# A helical minibinder for an SMI1/KNR4 family protein

How can a small helical protein grip a surface that is both aromatic and acidic? The target, an SMI1/KNR4 family protein from Acinetobacter, presents tyrosines interspersed with aspartates and glutamates, many of them on loops. A binder must cover the rings while compensating the charged groups for the water they lose.

All structures and outcomes described here are computed predictions, untested by experiment.

Target sequence: MVECISNSIGKALVEKGSSLNSFFKLSVNYDYGYNYDYALIVGEKYFILGGFVKNNCLYYYIYDDYVRVVPTILFDIEKYCLNNDMSFYIDNNQGGCLGVVFNPLNKIDYWYEKYLDEDVDVVEIVNNIINLEL

Starting binder, 75 residues: MSALDEAVAEAAETMSDKRRRRLENIVEQFREFRRQASGSDLPEWRAFFEQHLKQALAFYERRQKRRVFEALREE

Computed backbone of the complex, before any changes:
């Protein structure tokens, strides 16, 4: 579980001040979602299914009524550790970037696209992970 | 009432209040970005919003999803 600290990249940058590292600053320069409101609840903790790196930005798969993709800057991540049931994999949903996700999702090509398309086996696997970890 | 508003309303009939508000929020933000975009970088902005709509429409019928995406492209 990880606590939400902001609803948008822009607000997160203001709250963190000038402590941006070079990695995150590069992603902001391409950010047509800079002011996008992710409609998260600040102060609420969200379960993390996994994450990935795309275009020099870090993202989470979070559970918020369904599995969503959100930037990690929206959360307080300083001490988040990988779960022992997660593995590194190539995330084909995100165009072949490096990611980490709960087993056995790491072995399912396009698991997130299949999840969004309601593939019965993938949906069941995702729901089982969420129910065991919550 | 626009085709997008109608498609969103149809999809939202079976949504929880939280999911409906999120879907409506995405559409509202898309329209704001459209107004500000003035024709530049529009394909990338459309792809961004389409990705978020796809997530928000998880577990909805393919026909309902198609109506929303087709209506979004018409705006």
């Amino acid at each position: 579980m990880v606590e939400c600290i902001s609803n948008s990249i822009g607000k997160a940058l203001v709250e963190k001040g000038s402590s941006l590292n070079s990695f995150f600053k590069l992603s902001v320069n391409y950010d047509y979602g800079y002011n996008y409101d992710y409609a998260l609840i600040v102060g609420e903790k969200y379960f993390i299914l996994g994450g990935f790196v795309k275009n020099n930005c870090l993202y989470y798969y979070i559970y918020d009524d369904y599995v969503r993709v959100v930037p990690t800057i929206l959360f307080d991540i300083e001490k988040y550790c990988l779960n022992n049931d997660m593995s590194f994999y190539i995330d084909n949903n995100q165009g072949g970037c490096l990611g980490v996700v709960f087993n056995p999702l790491n072995k399912i090509d396009y698991w997130y696209e299949k999840y969004l398309d309601e593939d019965v086996d993938v949906v069941e696997i995702v729901n089982n992970i969420i129910n065991l970890e919550l | 009432m626009s085709a997008l508003d109608e498609a969103v309303a149809e999809a939202a009939e079976t949504m929880s209040d939280k999911r409906r508000r999120r879907l409506e929020n995405i559409v509202e933000q898309f329209r704001e970005f459209r107004r500000q975009a003035s024709g530049s970088d529009l394909p990338e902005w459309r792809a961004f919003f389409e990705q978020h709509l796809k997530q928000a429409l998880a577990f909805y019928e393919r026909r309902q999803k198609r109506r929303v995406f087709e209506a979004l492209r018409e705006e």

Each variant is compared with the parent sequence, the best design so far. Mutations are always in the binder and carry forward only where stated.

## His52Leu

His52, on helix 3, rests against target Tyr36 and Tyr38. With leucine here, predicted binding is sharply reduced, and no reliable pose emerges. These tyrosines may need a flat, polar ring that a branched aliphatic group cannot imitate.

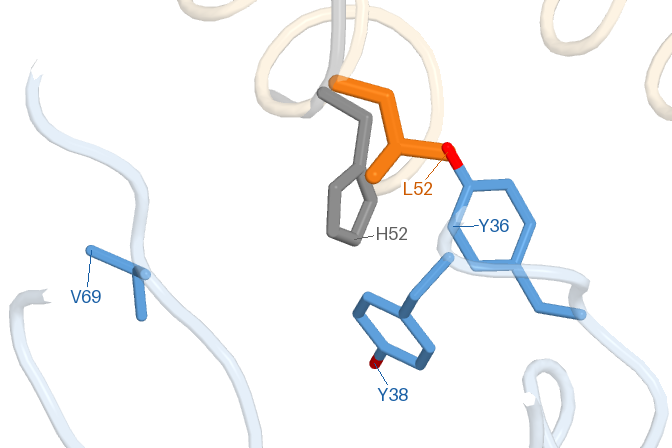
His52Leu overlaid on the parent's pose near target Tyr36, Tyr38 and Val69, with the old side chain gray, the new one orange and target residues blue. Dashes in these pictures mark polar contacts in a single prediction; only those that persist from model to model count as bonds in the text.

## Phe59Gly

Phe59, in the loop after helix 3, contacts target Tyr115, Glu118 and Val123, and its backbone hydrogen-bonds to Glu118. Glycine is expected to enhance affinity greatly, and this variant becomes the parent sequence.

The backbone bond survives, while binder Arg19 and Arg22 gain hydrogen bonds to the target's Asp65 backbone and Tyr36, respectively. Although some contacts disappear, a smaller, more flexible residue may let the helices settle better.

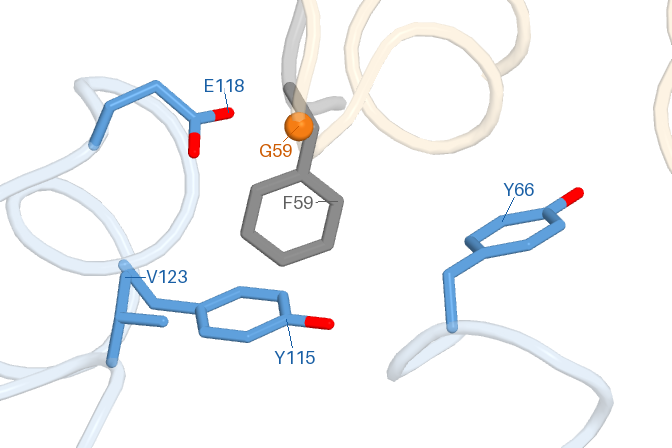
Phe59Gly with target Tyr66, Tyr115, Glu118 and Val123.

## Ser16Glu/Phe33Ile

Loop residue Ser16 grazes target Asp65, while Phe33 on helix 2 lies against target Asn35 and Tyr36. Predicted affinity is much lower, and the binder's placement becomes uncertain. Repulsion from Asp65 or loss of aromatic packing could be responsible.

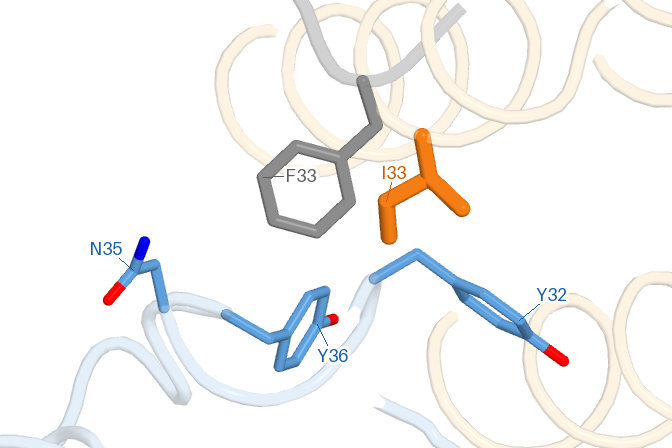
Phe33Ile with target Tyr32, Asn35 and Tyr36.

## Ile26Phe/Lys65Gln

Ile26 on helix 2 only brushes target Tyr36. Lys65 on helix 4 pairs with target Glu118 and hydrogen-bonds to the Leu116 backbone. The modelled interaction gets far weaker. Phe26 adds no real packing and Gln65 loses both bonds, suggesting that this acidic edge needs a cation, though Phe26 may share the blame.

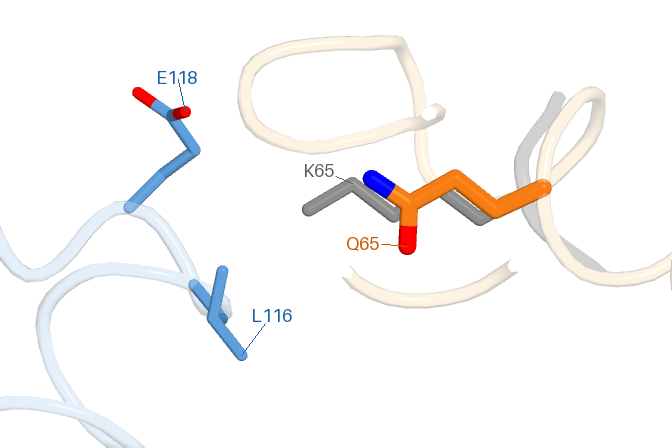
Lys65Gln with target Leu116 and Glu118.

## Arg22Phe/His52Trp

Arg22 on helix 2 hydrogen-bonds to target Tyr36 and contacts Ala39, Tyr66 and Arg68; His52 meets target Tyr36 and Tyr38. Together the mutations are expected to reduce affinity severely, and no dependable complex is modelled. Phenylalanine cannot donate hydrogen bonds, and tryptophan may be too large for the histidine site.

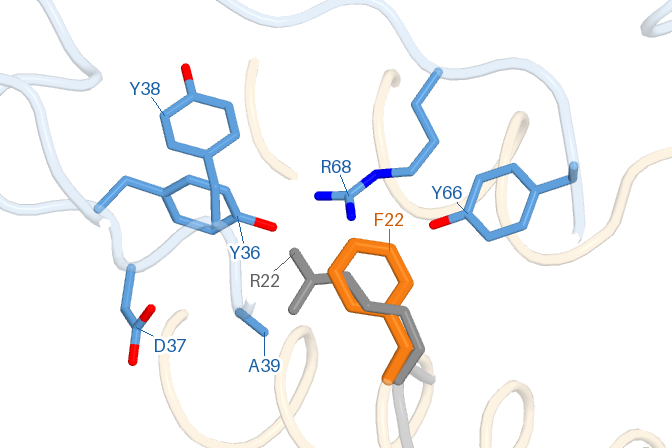
Arg22Phe overlaid on the parent's pose near target Tyr36, Tyr66 and Arg68.

## Arg22Glu/Glu44Phe

Arg22 sits near the like charge of target Arg68, while Glu44 on helix 3 touches and hydrogen-bonds to target Tyr32. Predicted binding falls steeply. Glu22 does form a salt bridge with Arg68, but the bond to Tyr36 disappears and Phe44 loses hold of Tyr32. One new ion pair apparently cannot offset these losses.

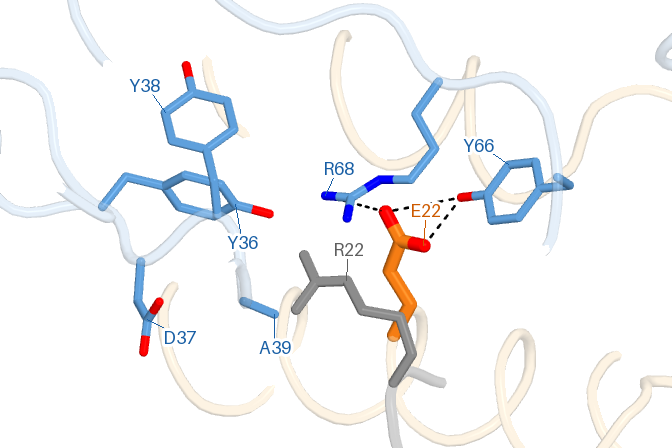
Arg22Glu with target Tyr36, Tyr66 and Arg68.

## Arg19Trp/Glu44Asp

Arg19 on helix 2 engages both the carboxylate and backbone of target Asp65 and leans on Tyr66; Glu44 bonds to target Tyr32. Predicted affinity is far lower, with no trustworthy pose. Tryptophan cannot preserve the salt bridge, a plausible cause, although the shorter acid is not tested alone.

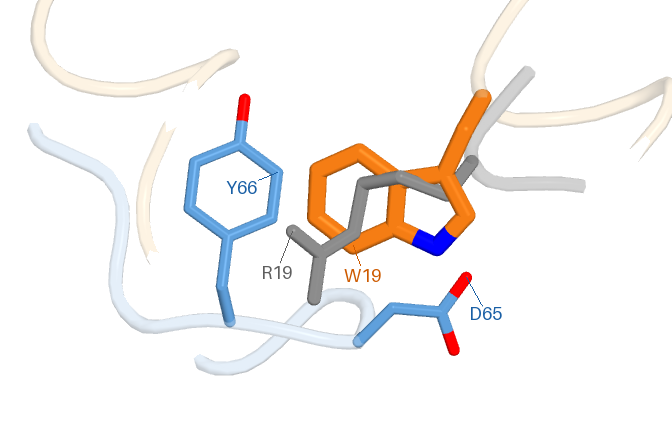
Arg19Trp with target Asp65 and Tyr66.

## Arg22Phe/Glu44Arg

Arg22 and Glu44 hydrogen-bond to target Tyr36 and Tyr32, respectively. Replacing both makes the modelled interaction much weaker. Phe22 contacts target Ala39, Asp64, Tyr66 and Arg68, and Arg44 still reaches Tyr32, but neither keeps its hydrogen bond. Binder Arg19 also loses its bonds to Asp65. Packing seems a poor substitute for this polar network.

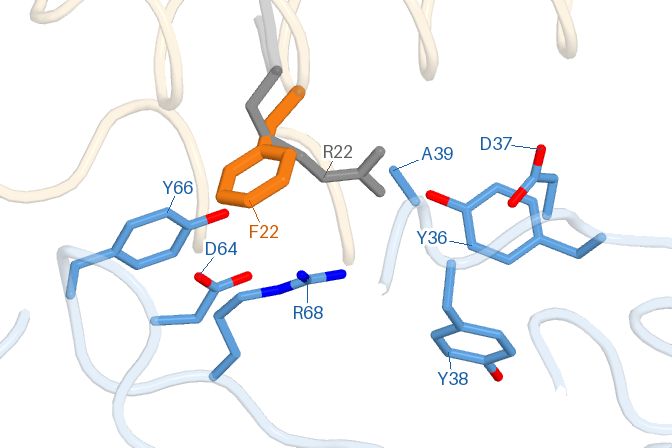
Arg22Phe with target Ala39, Asp64, Tyr66 and Arg68.

## Gln29Phe/Arg62Lys

Gln29 on helix 2 lies against target Tyr36 and hydrogen-bonds to the Asp37 backbone. Arg62 on helix 4 bonds to the backbone of target Asp117. Predicted binding is greatly reduced. Phe29 shifts toward target Tyr32 and Gly33, and Lys62 makes no lasting contact. Both backbone bonds vanish, suggesting that hydrogen-bond geometry matters beyond bulk or charge.

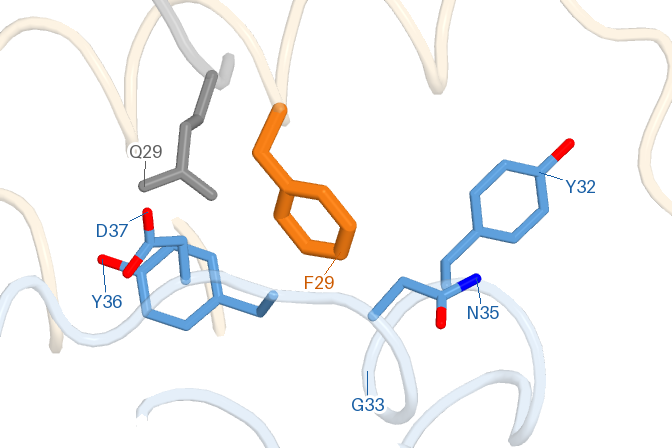
Gln29Phe with target Tyr32, Gly33, Tyr36 and Asp37.

## Trp45Leu/Gln55Glu

On helix 3, Trp45 touches target Tyr32, while Gln55 contacts target Tyr66 and Tyr112 and bonds to the Val69 backbone. Predicted affinity is higher, and both mutations join the parent sequence.

Leu45 still covers Tyr32. Glu55 trades the Val69 bond for one to Tyr112 and lies against Arg68, whose positive charge may favor an acid. Binder Arg22 exchanges its Tyr36 bond for links to target Ala39, Asp64 and Tyr66. Neither mutation can be credited alone.

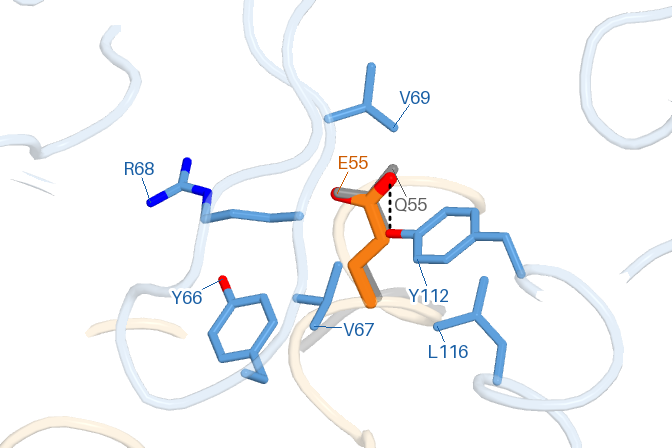
Gln55Glu with target Tyr66, Arg68, Val69, Tyr112 and Leu116.

## Arg19Asn/Gly59Leu

Arg19 holds target Asp65, and the Gly59 backbone bonds to target Glu118. This pair is expected to reduce affinity drastically, and the pose is unresolved. Asparagine lacks arginine's reach and charge, while leucine may restore unwelcome bulk to the loop.

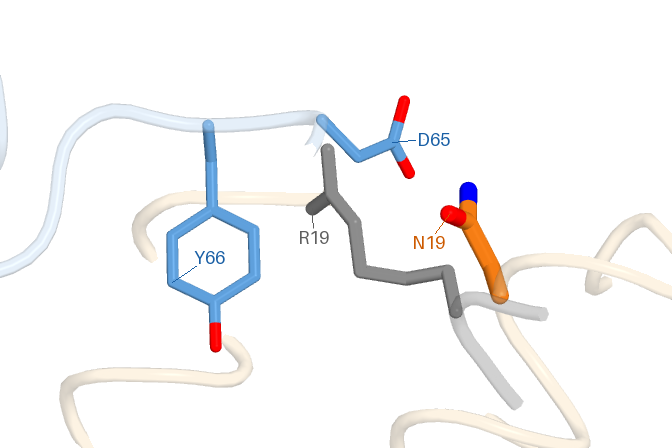
Arg19Asn overlaid on the parent's pose near target Asp65 and Tyr66.

## Glu44Asp/Lys54Arg

Glu44 now only skims target Tyr32. Lys54 on helix 3 pairs with target Glu113 and rests on Leu116. The modelled interaction gets stronger, so the parent sequence takes both mutations.

Asp44 remains peripheral, whereas Arg54 keeps lysine's contacts and adds a salt bridge to target Asp117. A broad guanidinium group spanning neighboring acids is the likelier explanation, though it is not isolated.

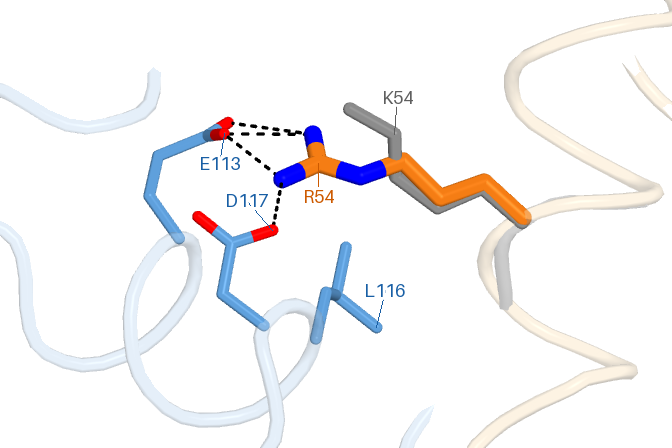
Lys54Arg with target Glu113, Leu116 and Asp117.

## Gln36Arg

Gln36 on helix 2 has no persistent target contact. With arginine, predicted binding is essentially unchanged, and the parent sequence stays. Arg36 pairs with target Asp31, but binder Phe48 loses contact with target Gly33. A salt bridge at the rim may barely repay the cost of shedding water.

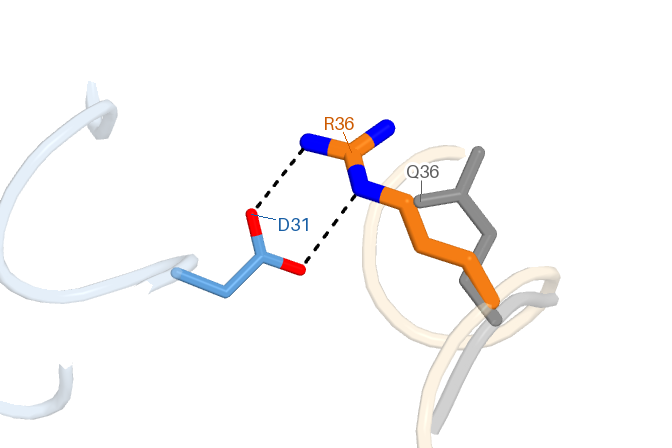
Gln36Arg with target Asp31.

## Arg19Asn/Ala56Val

Arg19 grips target Asp65, and both it and Ala56 on helix 3 touch target Tyr66. Predicted affinity is lower. Val56 keeps its contact, but Asn19 scarcely reaches either residue. Binder Lys18 picks up a salt bridge to Asp65, apparently an incomplete replacement for the arginine.

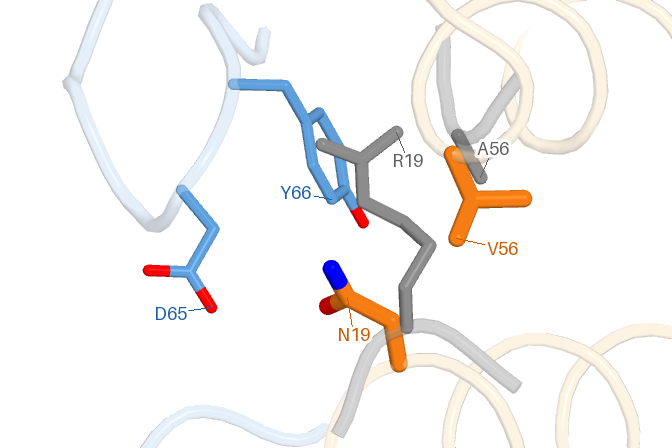
Arg19Asn/Ala56Val with target Asp65 and Tyr66.

## Arg62Glu/Lys65Arg

Arg62 and Lys65 bond to the backbones of target Asp117 and Leu116, and Lys65 also pairs with Glu118. Predicted binding is strongly reduced. Glu62 disengages, as might be expected beside acids, and Arg65 makes only glancing contacts despite retaining its charge. The two effects cannot be separated.

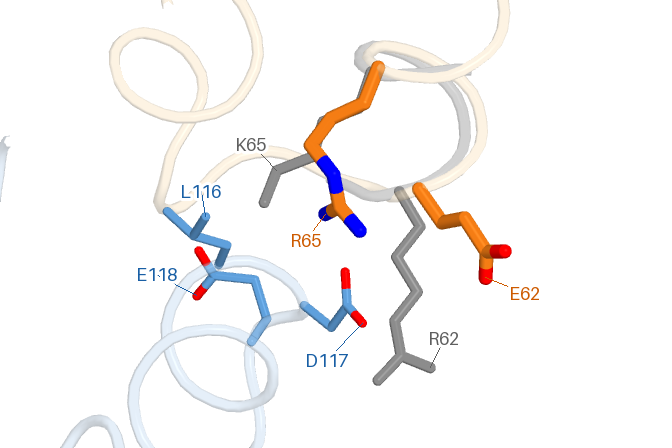
Arg62Glu/Lys65Arg with target Leu116, Asp117 and Glu118.

## Phe49Ile/Gln51Glu

On helix 3, Phe49 lies against target Tyr36, and Gln51 lightly touches target Tyr112 and Leu116. The modelled interaction weakens greatly. Ile49 hardly reaches Tyr36, Glu51 has no stable partner, and binder Arg19 loses its bonds to target Asp65. Poorer aromatic packing, or added negative charge, may unsettle the wider interface.

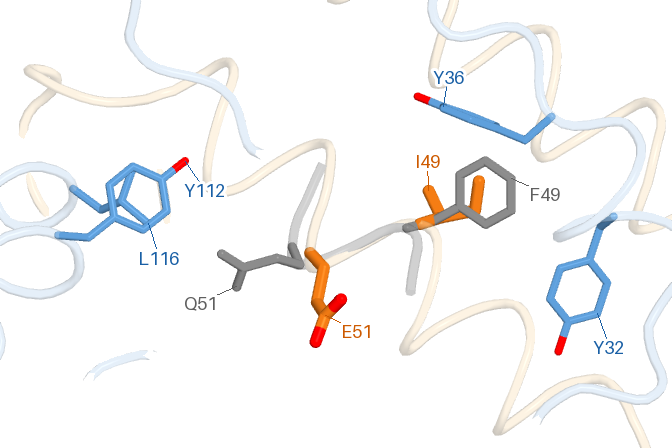
Phe49Ile/Gln51Glu with target Tyr32, Tyr36, Tyr112 and Leu116.

## Ile26Phe/Gln29Ala

Ile26 sits at the margin of target Tyr36, while Gln29 contacts that ring and bonds to the target's Asp37 backbone. Predicted affinity is much lower. The binder shifts, with Phe26 meeting target Tyr32 and Ala29 retaining only Tyr36. Losing glutamine's hydrogen bond, adding bulk nearby, or both may displace helix 2.

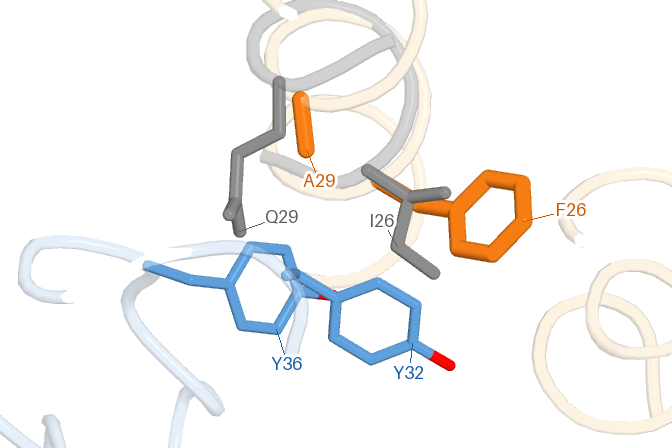
Ile26Phe/Gln29Ala near target Tyr32 and Tyr36, with the parent overlaid on the new pose.

## The resulting design

The best design carries Glu44Asp/Trp45Leu/Lys54Arg/Gln55Glu/Phe59Gly. Its interface is modelled with confidence, and its predicted affinity is far higher than that of the starting binder.

Final sequence: MSALDEAVAEAAETMSDKRRRRLENIVEQFREFRRQASGSDLPDLRAFFEQHLREALAGYERRQKRRVFEALREE

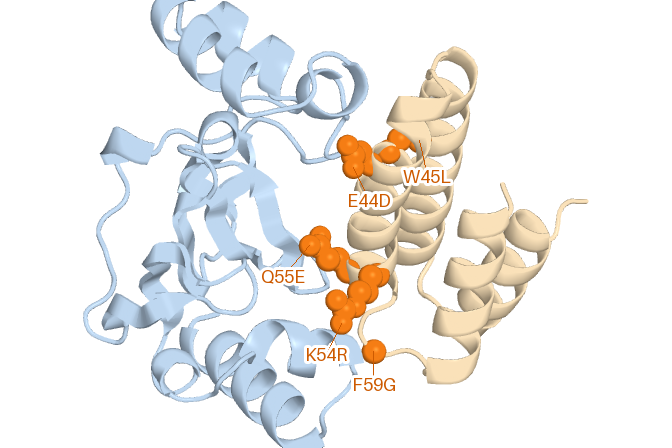
The final complex, with the target pale blue, the binder pale orange and side chains that differ from the start as orange spheres.

## What the predictions favor

The predictions favor an aromatic core held by well-placed polar groups, though most evidence comes from paired mutations. Binder Phe33, Phe48, Phe49 and His52 surround target Tyr36, with leucine at 45 sufficient against Tyr32. Gln29 ties this core to the target's Asp37 backbone.

Long, basic side chains suit the acidic flanks. Binder Lys18, Arg19 and Arg22 serve target Asp64 and Asp65, while binder Arg54, Arg62 and Lys65 serve the stretch from Glu113 to Glu118. Between them, binder Glu55 fits beside target Arg68 and Tyr112. Glycine is favored at binder position 59, where the backbone supplies the hydrogen bond.

The models argue against aliphatic replacements for the core rings at 33, 49 and 52, bulk at 26 or 59, and removing donors that reach the target backbone. They also caution against assuming that lysine and arginine are interchangeable, or that an extra salt bridge must help.